The target is a TadE-like protein from Actinopolymorpha pittospori, and the sequence used here may be a single domain of it.

Target sequence: MVTLGMVWVVTAMTLQARCADAARDTARALARGESVLDSEADGRRSAPPGAHIAVGRGGGVATVEVRVDARPAWPVLAHLPPVTVSGRAVVALEPGTP

The binder is a 124-residue nanobody, numbered sequentially rather than by an antibody scheme.

Starting sequence: QVQLQESGGGLVQPGGSLRLSCAASGRTFSTSSMGWFRQAPGKGREFVASIGTDDDDTDYTDSVKGRFTISRDNAKNTMYLQMNNLKPEDTATYYCARNEGGWYVVRPDDADHWGQGTQVTVSS

This is the structural model for those sequences.
């Protein structure tokens, strides 16, 4: 029973790492000059199913936040409240054209 | 309490133009991101265009690029969608959407507030 709780913690940490990877992938696409819509699609490939990808700009940087609500799949843990896990990336946006 | 009010919809012939307006209430318009979505009968809401807090910070769905132009006037707390060269496929209810935190509105889940919708019908 304790081992299942530890598996859930590791699972949540893995989901957070995927959110961070998706945020970074989205941010890199924005830095390449892709639109917000296309950049979100690029990051979606790394994101957990059902994750929300949010993009904003300010102060010369773009901020990407990826979050997902997760709950244990195991019946014995199904009564635990869901957790929101998230990852964030920031990328500098400079006007640069050939 | 109505926070977003769309206007400017109507019936137009193919190839025609309409200009939609979305009047927003509240002190945070200039720091909000805004967007337009549309919903045809029997379908989900589809992203049309978004605008960030900067008025040149825009994005469009592929089917409207070159025909629709989103803009904002922070002095009037109003967002606009200029729709040119309208096609029957553009027939839908058009919704204004807002994120007060400044996050871009490109998916329905990004929006904090929605308008009630304005009907656009393109038919010969």
């Amino acid at each position: 029973m304790v081992t299942l709780g530890m598996v859930w913690v590791v699972t949540a940490m893995t989901l957070q790492a995927r959110c961070a990877d998706a945020a970074r992938d989205t941010a890199r696409a924005l830095a390449r000059g892709e639109s917000v819509l296309d950049s979100e699609a690029d990051g979606r490939r790394s994101a957990p199913p059902g994750a929300h990808i949010a993009v904003g700009r300010g102060g010369g940087v773009a901020t990407v936040e990826v979050r997902v609500d997760a709950r244990p799949a195991w019946p014995v843990l199904a009564h635990l409240p869901p957790v929101t896990v998230s990852g964030r990336a920031v990328v500098a946006l400079e006007p640069g054209t050939p | 309490q109505v926070q977003l009010q769309e206007s400017g919809g109507g019936l137009v012939q193919p190839g025609g133009s309409l200009r939609l307006s979305c009047a927003a209430s509240g002190r945070t318009f200039s720091t909000s991101s805004m967007g337009w979505f549309r919903q045809a009968p029997g379908k989900g809401r589809e992203f049309v265009a978004s605008i960030g807090t900067d008025d040149d910070d825009t994005d469009y769905t592929d089917s409207v690029k070159g025909r629709f132009t989103i803009s904002r006037d922070n002095a009037k707390n109003t967002m606009y969608l200029q729709m040119n060269n309208l096609k029957p496929e553009d027939t839908a209810t058009y919704y204004c959407a807002r994120n007060e935190g400044g996050w871009y509105v490109v998916r329905p889940d990004d929006a904090d507030h929605w308008g009630q919708g304005t009907q656009v019908t393109v038919s010969s």

The site on the target combines a strand running from H52 to G58, nearby strand residues T63 and E65, and a helix carrying V36, L37 and E40. Nothing here is measured: all structures and binding effects are computational predictions.

In the starting design, CDR3 residues W103 and Y104 lie along the target strand, with Y104 hydrogen-bonded backbone to backbone with target V55. Binder F47, D59 and V106 meet the helix, while binder D57 and R107 form salt bridges with target R57 and E40, respectively. Each candidate is made from the parent sequence, the best design up to that point.

## Candidate 1: D57L and D110E

The predicted affinity of this variant comes out behind that of the parent sequence. D57L removes the charge that pairs with target R57. D110E lengthens a side chain that hydrogen-bonds to target H52, but keeps its negative charge near target E40. Either could be costly, but the complex cannot be modelled reliably, so the new contacts are unknown.

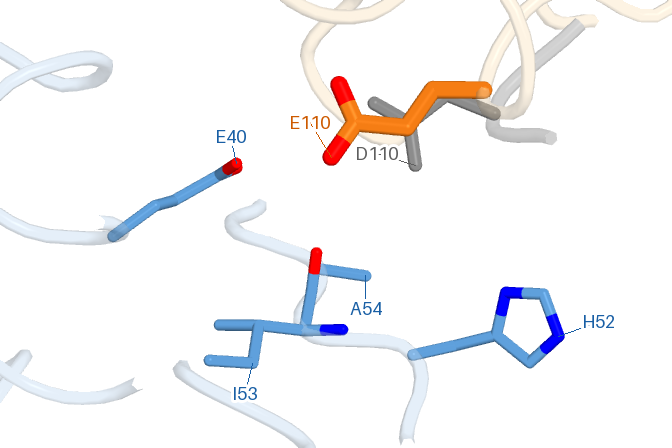
D110E is shown near target E40, H52, I53 and A54, with the old side chain gray, the new one orange and target residues blue. Here and below, any dashes link polar atoms that lie close in one sampled model; only those that persist from model to model count as bonds in the text.

## Candidate 2: D59Y and R107L

These mutations are predicted to disfavor complex formation. In the parent sequence, binder D59 hydrogen-bonds to the backbone of target V36 and L37, and binder R107 pairs with target E40. Losing both charged groups may loosen the hold on the helix, although no dependable binding geometry emerges to confirm this.

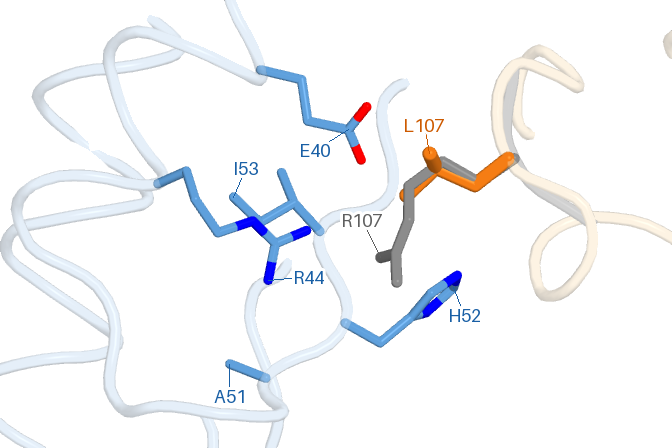
R107L is shown near target E40, R44 and H52, with the variant superimposed on the earlier design's pose.

## Candidate 3: Y104E and D110F

Bearing these mutations, the binder is expected to bind the target more strongly. E104 keeps the backbone hydrogen bond to target V55 and replaces the tyrosine's hydrogen bond to target R57 with a salt bridge. F110 gives up the hydrogen bond to target H52, rests against target A54 and removes a negative charge from beside target E40.

CDR2 also adjusts: binder D57 loses its salt bridge, while binder T53 and D54 gain hydrogen bonds to the backbone of target R57 and G59. Better charge matching and added nonpolar contact plausibly both help, but their shares cannot be separated. Both mutations enter the parent sequence.

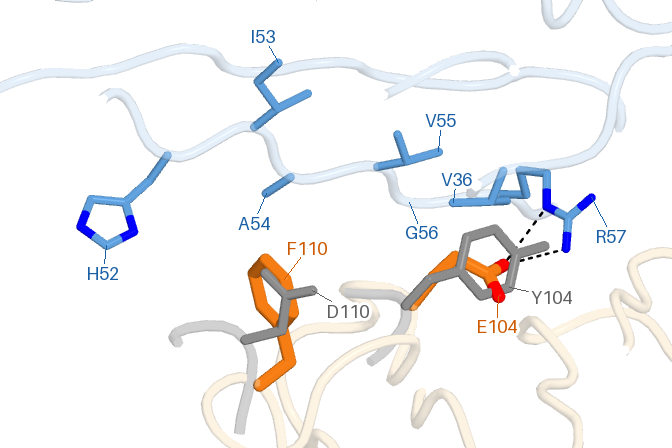
Y104E and D110F are shown with target V36 and the strand from H52 to R57.

## Candidate 4: D57E and G102M

Modelling this pair gives impaired binding to the target. D57E extends a CDR2 side chain that touches target R57, and G102M adds a long, flexible one where glycine only grazes target V55 to R57. The placement of the binder is too uncertain to explain the loss.

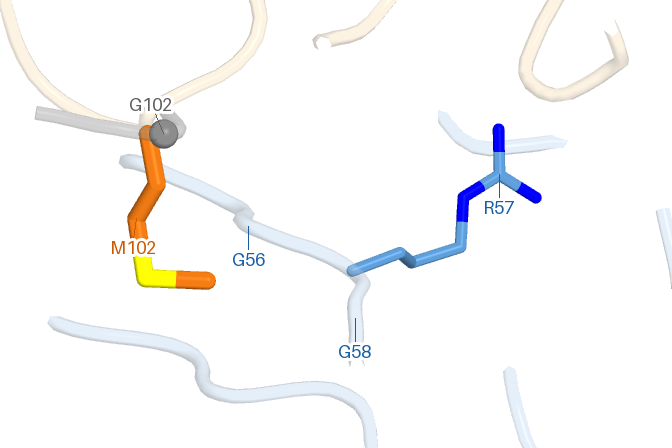
G102M is shown beside target G56, R57 and G58.

## Candidate 5: D57H

With D57H, the binder is predicted to rank above the parent sequence. The histidine stays against target R57, reaches target L93 and hydrogen-bonds to the backbone of target T97. With binder E104 now supplying the counter-charge to the arginine, a ring with more contact surface may be more useful here than another carboxylate. D57H is carried forward.

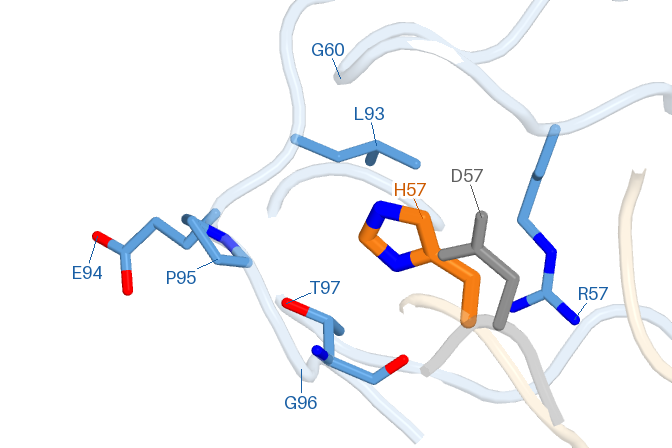
D57H is shown with target R57, L93 and T97.

## Candidate 6: G102F, V106Y and D109M

The computed affinity of this variant comes out ahead of that of the parent sequence. F102 covers target G56 and T63, where glycine made little contact. Y106 keeps the valine's contact with target V36, trades L37 for E40 and V55, and hydrogen-bonds to the backbone of target I53. M109 lies against target H52, whereas the aspartate had no lasting partner.

Binder F110 also gains contact with target I53, although binder T53 and D54 lose their hydrogen bonds and binder H57 leaves target L93. Broader coverage of the strand by CDR3 probably outweighs these losses. All three mutations join the parent sequence.

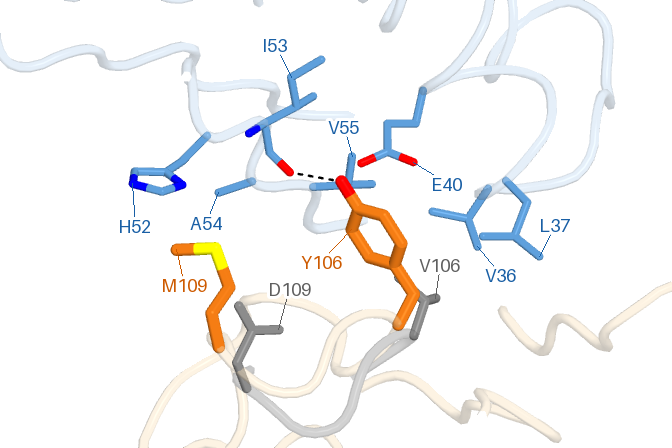
V106Y and D109M are shown with target V36, E40, H52, I53 and V55.

## Candidate 7: D56R, H57N and Y106N

This combination is predicted to disfavor complex formation strongly. D56R reverses the charge at a position with no stable target contact. H57N removes the ring beside target R57, and Y106N removes the one spanning the target's helix and strand. Asparagine is probably too short to fill the tyrosine's role, but without a credible model of the complex the cause stays open.

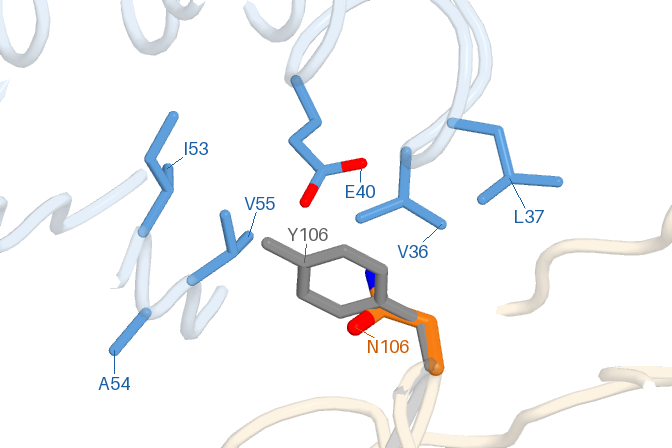
Y106N is shown near target V36, E40, I53 and V55, with the variant superimposed on the earlier design's pose.

## Candidate 8: D56K, F102R and R107Y

Bearing these mutations, the binder is expected to bind less strongly. K56, like the aspartate before it, finds no steady partner. R102 only brushes target V55 and G56, losing the phenylalanine's fit against G56 and T63. Y107 touches target L37 and hydrogen-bonds to target E40, but cannot form the arginine's salt bridge. The lost packing and charge pairing may outweigh these new contacts.

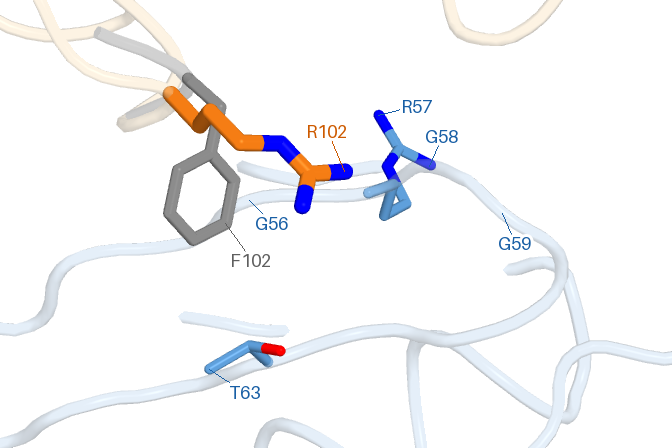
F102R is shown beside target G56, R57 and T63.

## Candidate 9: D59L

Modelling D59L gives essentially unaltered binding. By this stage, binder D59 hydrogen-bonds to the backbone of target V36 and forms a salt bridge with target R57. Leucine gives up both and nestles against target V36 and L37. Nonpolar contact appears to compensate for the lost polar bonds. With no clear gain, the parent sequence keeps D59.

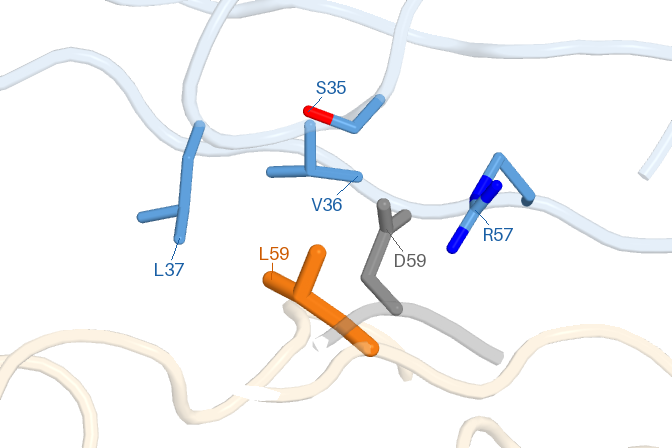
D59L is shown with target S35, V36, L37 and R57.

## Candidate 10: D56L, E104M and M109Q

With these mutations, the binder is predicted to rank far below the parent sequence. L56 gains only a glancing contact with target P98. M104 preserves the backbone pairing with target V55 and touches target V36 and R57, but loses the glutamate's salt bridge and hydrogen bond to R57. Q109 has little of the methionine's contact with target H52, and binder D62 now sits near the similarly charged target D38. The result suggests that backbone pairing alone does not make up for weaker side-chain interactions.

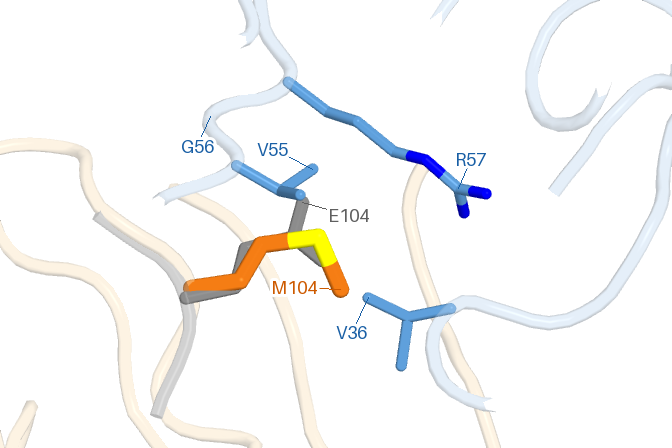
E104M is shown with target V36, V55, G56 and R57.

## Candidate 11: H57D

The predicted affinity of this reversion comes out behind that of the parent sequence. Both side chains touch target R57, but the aspartate forms no salt bridge with it, and binder E104 loses contact with target G56. These small differences explain little. Still, the mutation stands alone, so histidine is now favored over aspartate in two different backgrounds.

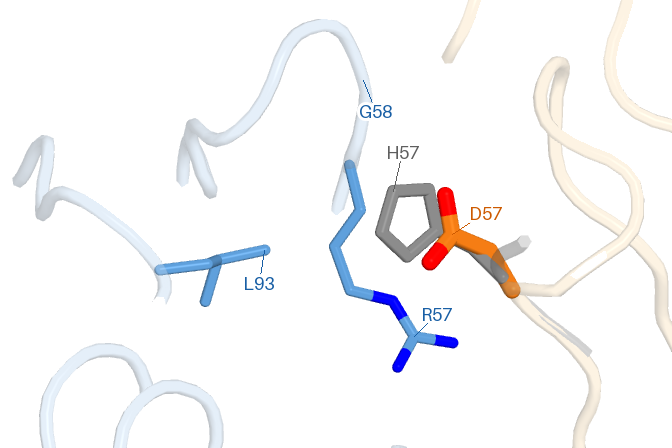
H57D is shown with target R57, G58 and L93.

## Candidate 12: H57D, E104Y and F110L

These mutations are computed to disfavor complex formation by a large margin. Binder D57 regains its salt bridge with target R57, but those from binder positions 59 and 104 disappear. Y104 still lies along the strand and pairs with the target V55 backbone. L110 reaches target A54 but no longer I53, and binder W103 loses target G56. The drop exceeds that for H57D alone, suggesting a further cost at position 104, position 110 or both.

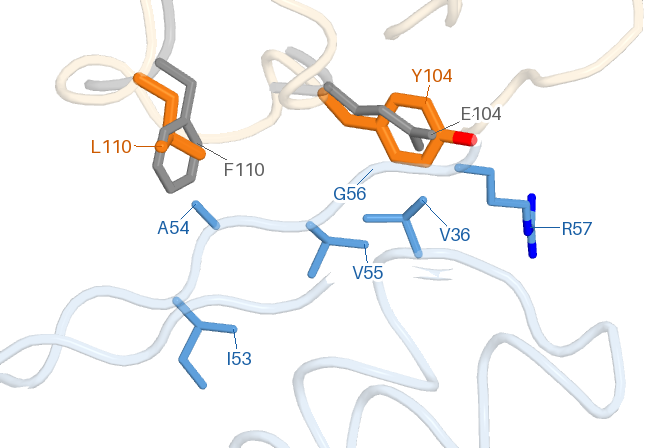
E104Y and F110L are shown with target V36 and the strand from I53 to R57.

## Candidate 13: W103L, M109N and F110I

Bearing these mutations, the binder is expected to bind far less strongly. The tryptophan spans target A54 to G56, T63 and E65, whereas L103 retains only A54. N109 scarcely reaches target H52, and I110 has no persistent target contact. Leucine and isoleucine are still hydrophobic, so size and shape probably matter too: small target residues such as alanine and glycine leave a flat surface suited to broad rings.

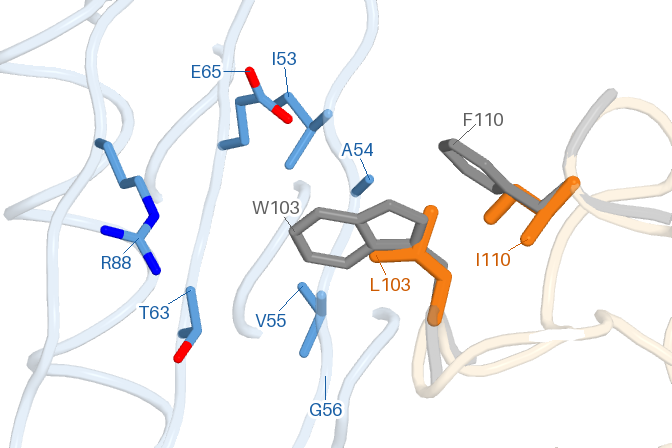
W103L and F110I are shown with target I53 to G56, T63 and E65.

## Candidate 14: F102Y, E104H and Y106R

Modelling this combination gives severely impaired binding. F102Y adds a hydroxyl to the ring over target G56 and T63. E104H removes a negative charge beside target R57, and Y106R puts a charged group where a ring meets target V36, E40 and V55. No trustworthy arrangement of the complex results, so the loss cannot be traced to a particular contact.

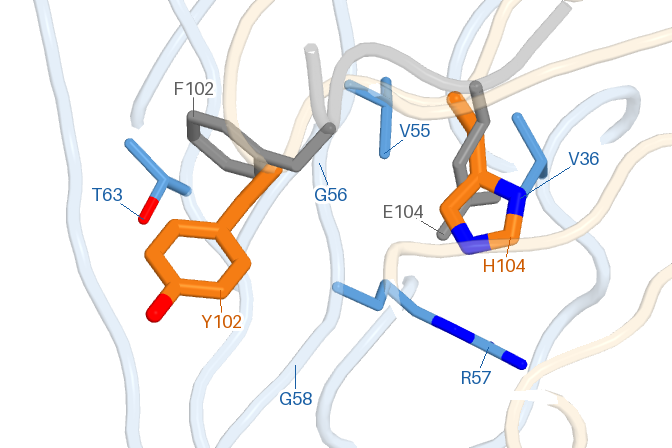
F102Y and E104H are shown with target V36, V55 to R57 and T63.

## Candidate 15: D54E, H57R and F110Y

With these mutations, the binder is predicted to rank below the parent sequence, even though all three make new contacts. Binder E54 reaches target G58 and the backbone of G59. Binder R57 stays against target R57 and adds target L93 and the E94 backbone. Y110 keeps the contact with target I53 and A54 and hydrogen-bonds to their backbone.

The gains do not explain the outcome. Possible costs are the two adjacent arginines and the approach of binder D62 to target D38.

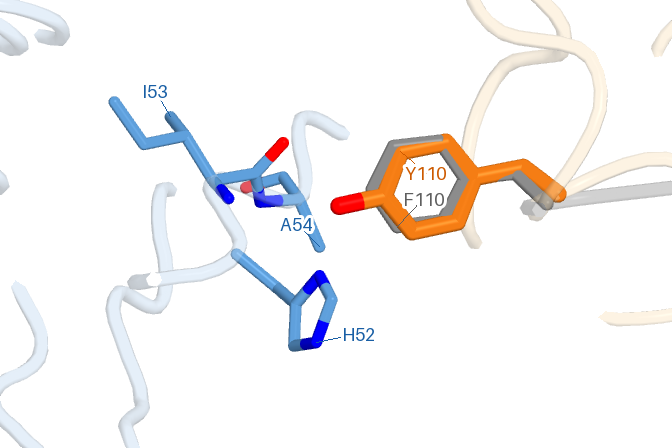
F110Y is shown with target H52, I53 and A54.

## Candidate 16: F102H and W103A

The computed affinity of this variant comes out behind that of the parent sequence. H102 only skims target V55 and G56, and A103 only skims target A54 and V55. The contacts with target T63 and E65 vanish. As in candidates 8 and 13, polar or smaller replacements seem unable to cover this surface as the original rings do.

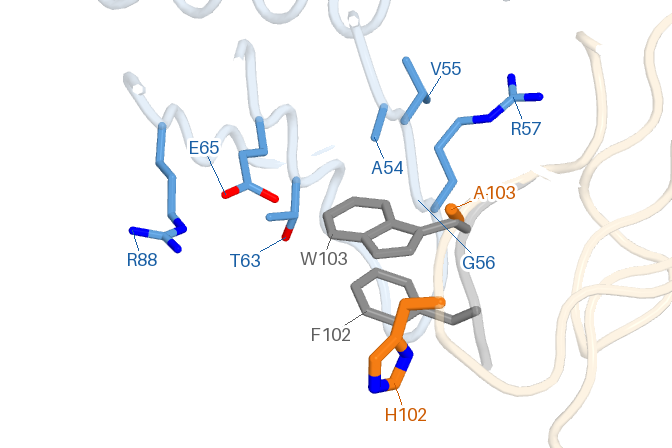
W103A and F102H are shown with target A54 to R57, T63 and E65.

## What the target favors

The best design overall is candidate 6, which carries D57H, G102F, Y104E, V106Y, D109M and D110F. It is predicted to bind far better than the starting design, and its interface is modelled with moderate confidence.

Final sequence: QVQLQESGGGLVQPGGSLRLSCAASGRTFSTSSMGWFRQAPGKGREFVASIGTDDDHTDYTDSVKGRFTISRDNAKNTMYLQMNNLKPEDTATYYCARNEGFWEVYRPMFADHWGQGTQVTVSS

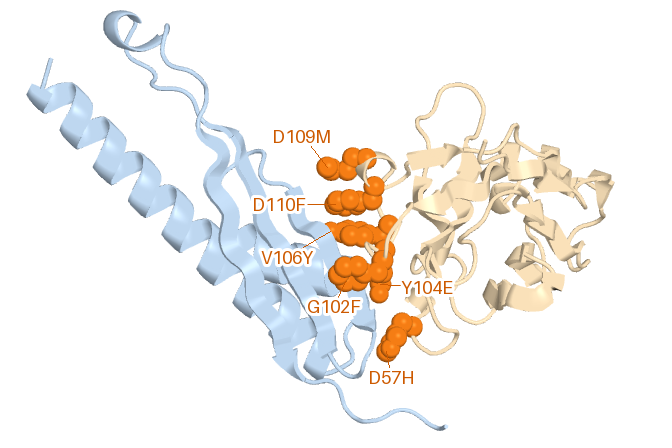
The final complex is shown with the target pale blue, the binder pale orange and side chains that differ from the start as orange spheres.

The predictions favor a CDR3 that pairs with the target's backbone at V55 and covers the strand with large side chains. Binder F102 and W103 lie over the region of target G56 and T63, F110 over I53 and A54, and M109 against H52, while Y106 links the strand to the helix. Charges appear most useful where they have a direct partner, as binder E104 does in target R57 and binder R107 in target E40. Most of these preferences rest on mutations made together.

In CDR2, single mutations show a predicted preference for histidine over aspartate at binder position 57, while position 59 accepts aspartate or leucine about equally. The predictions argue against shrinking the CDR3 rings, replacing F102 or M109 with polar residues, giving up the salt bridges at binder positions 104 and 107, or bringing like charges together across the interface.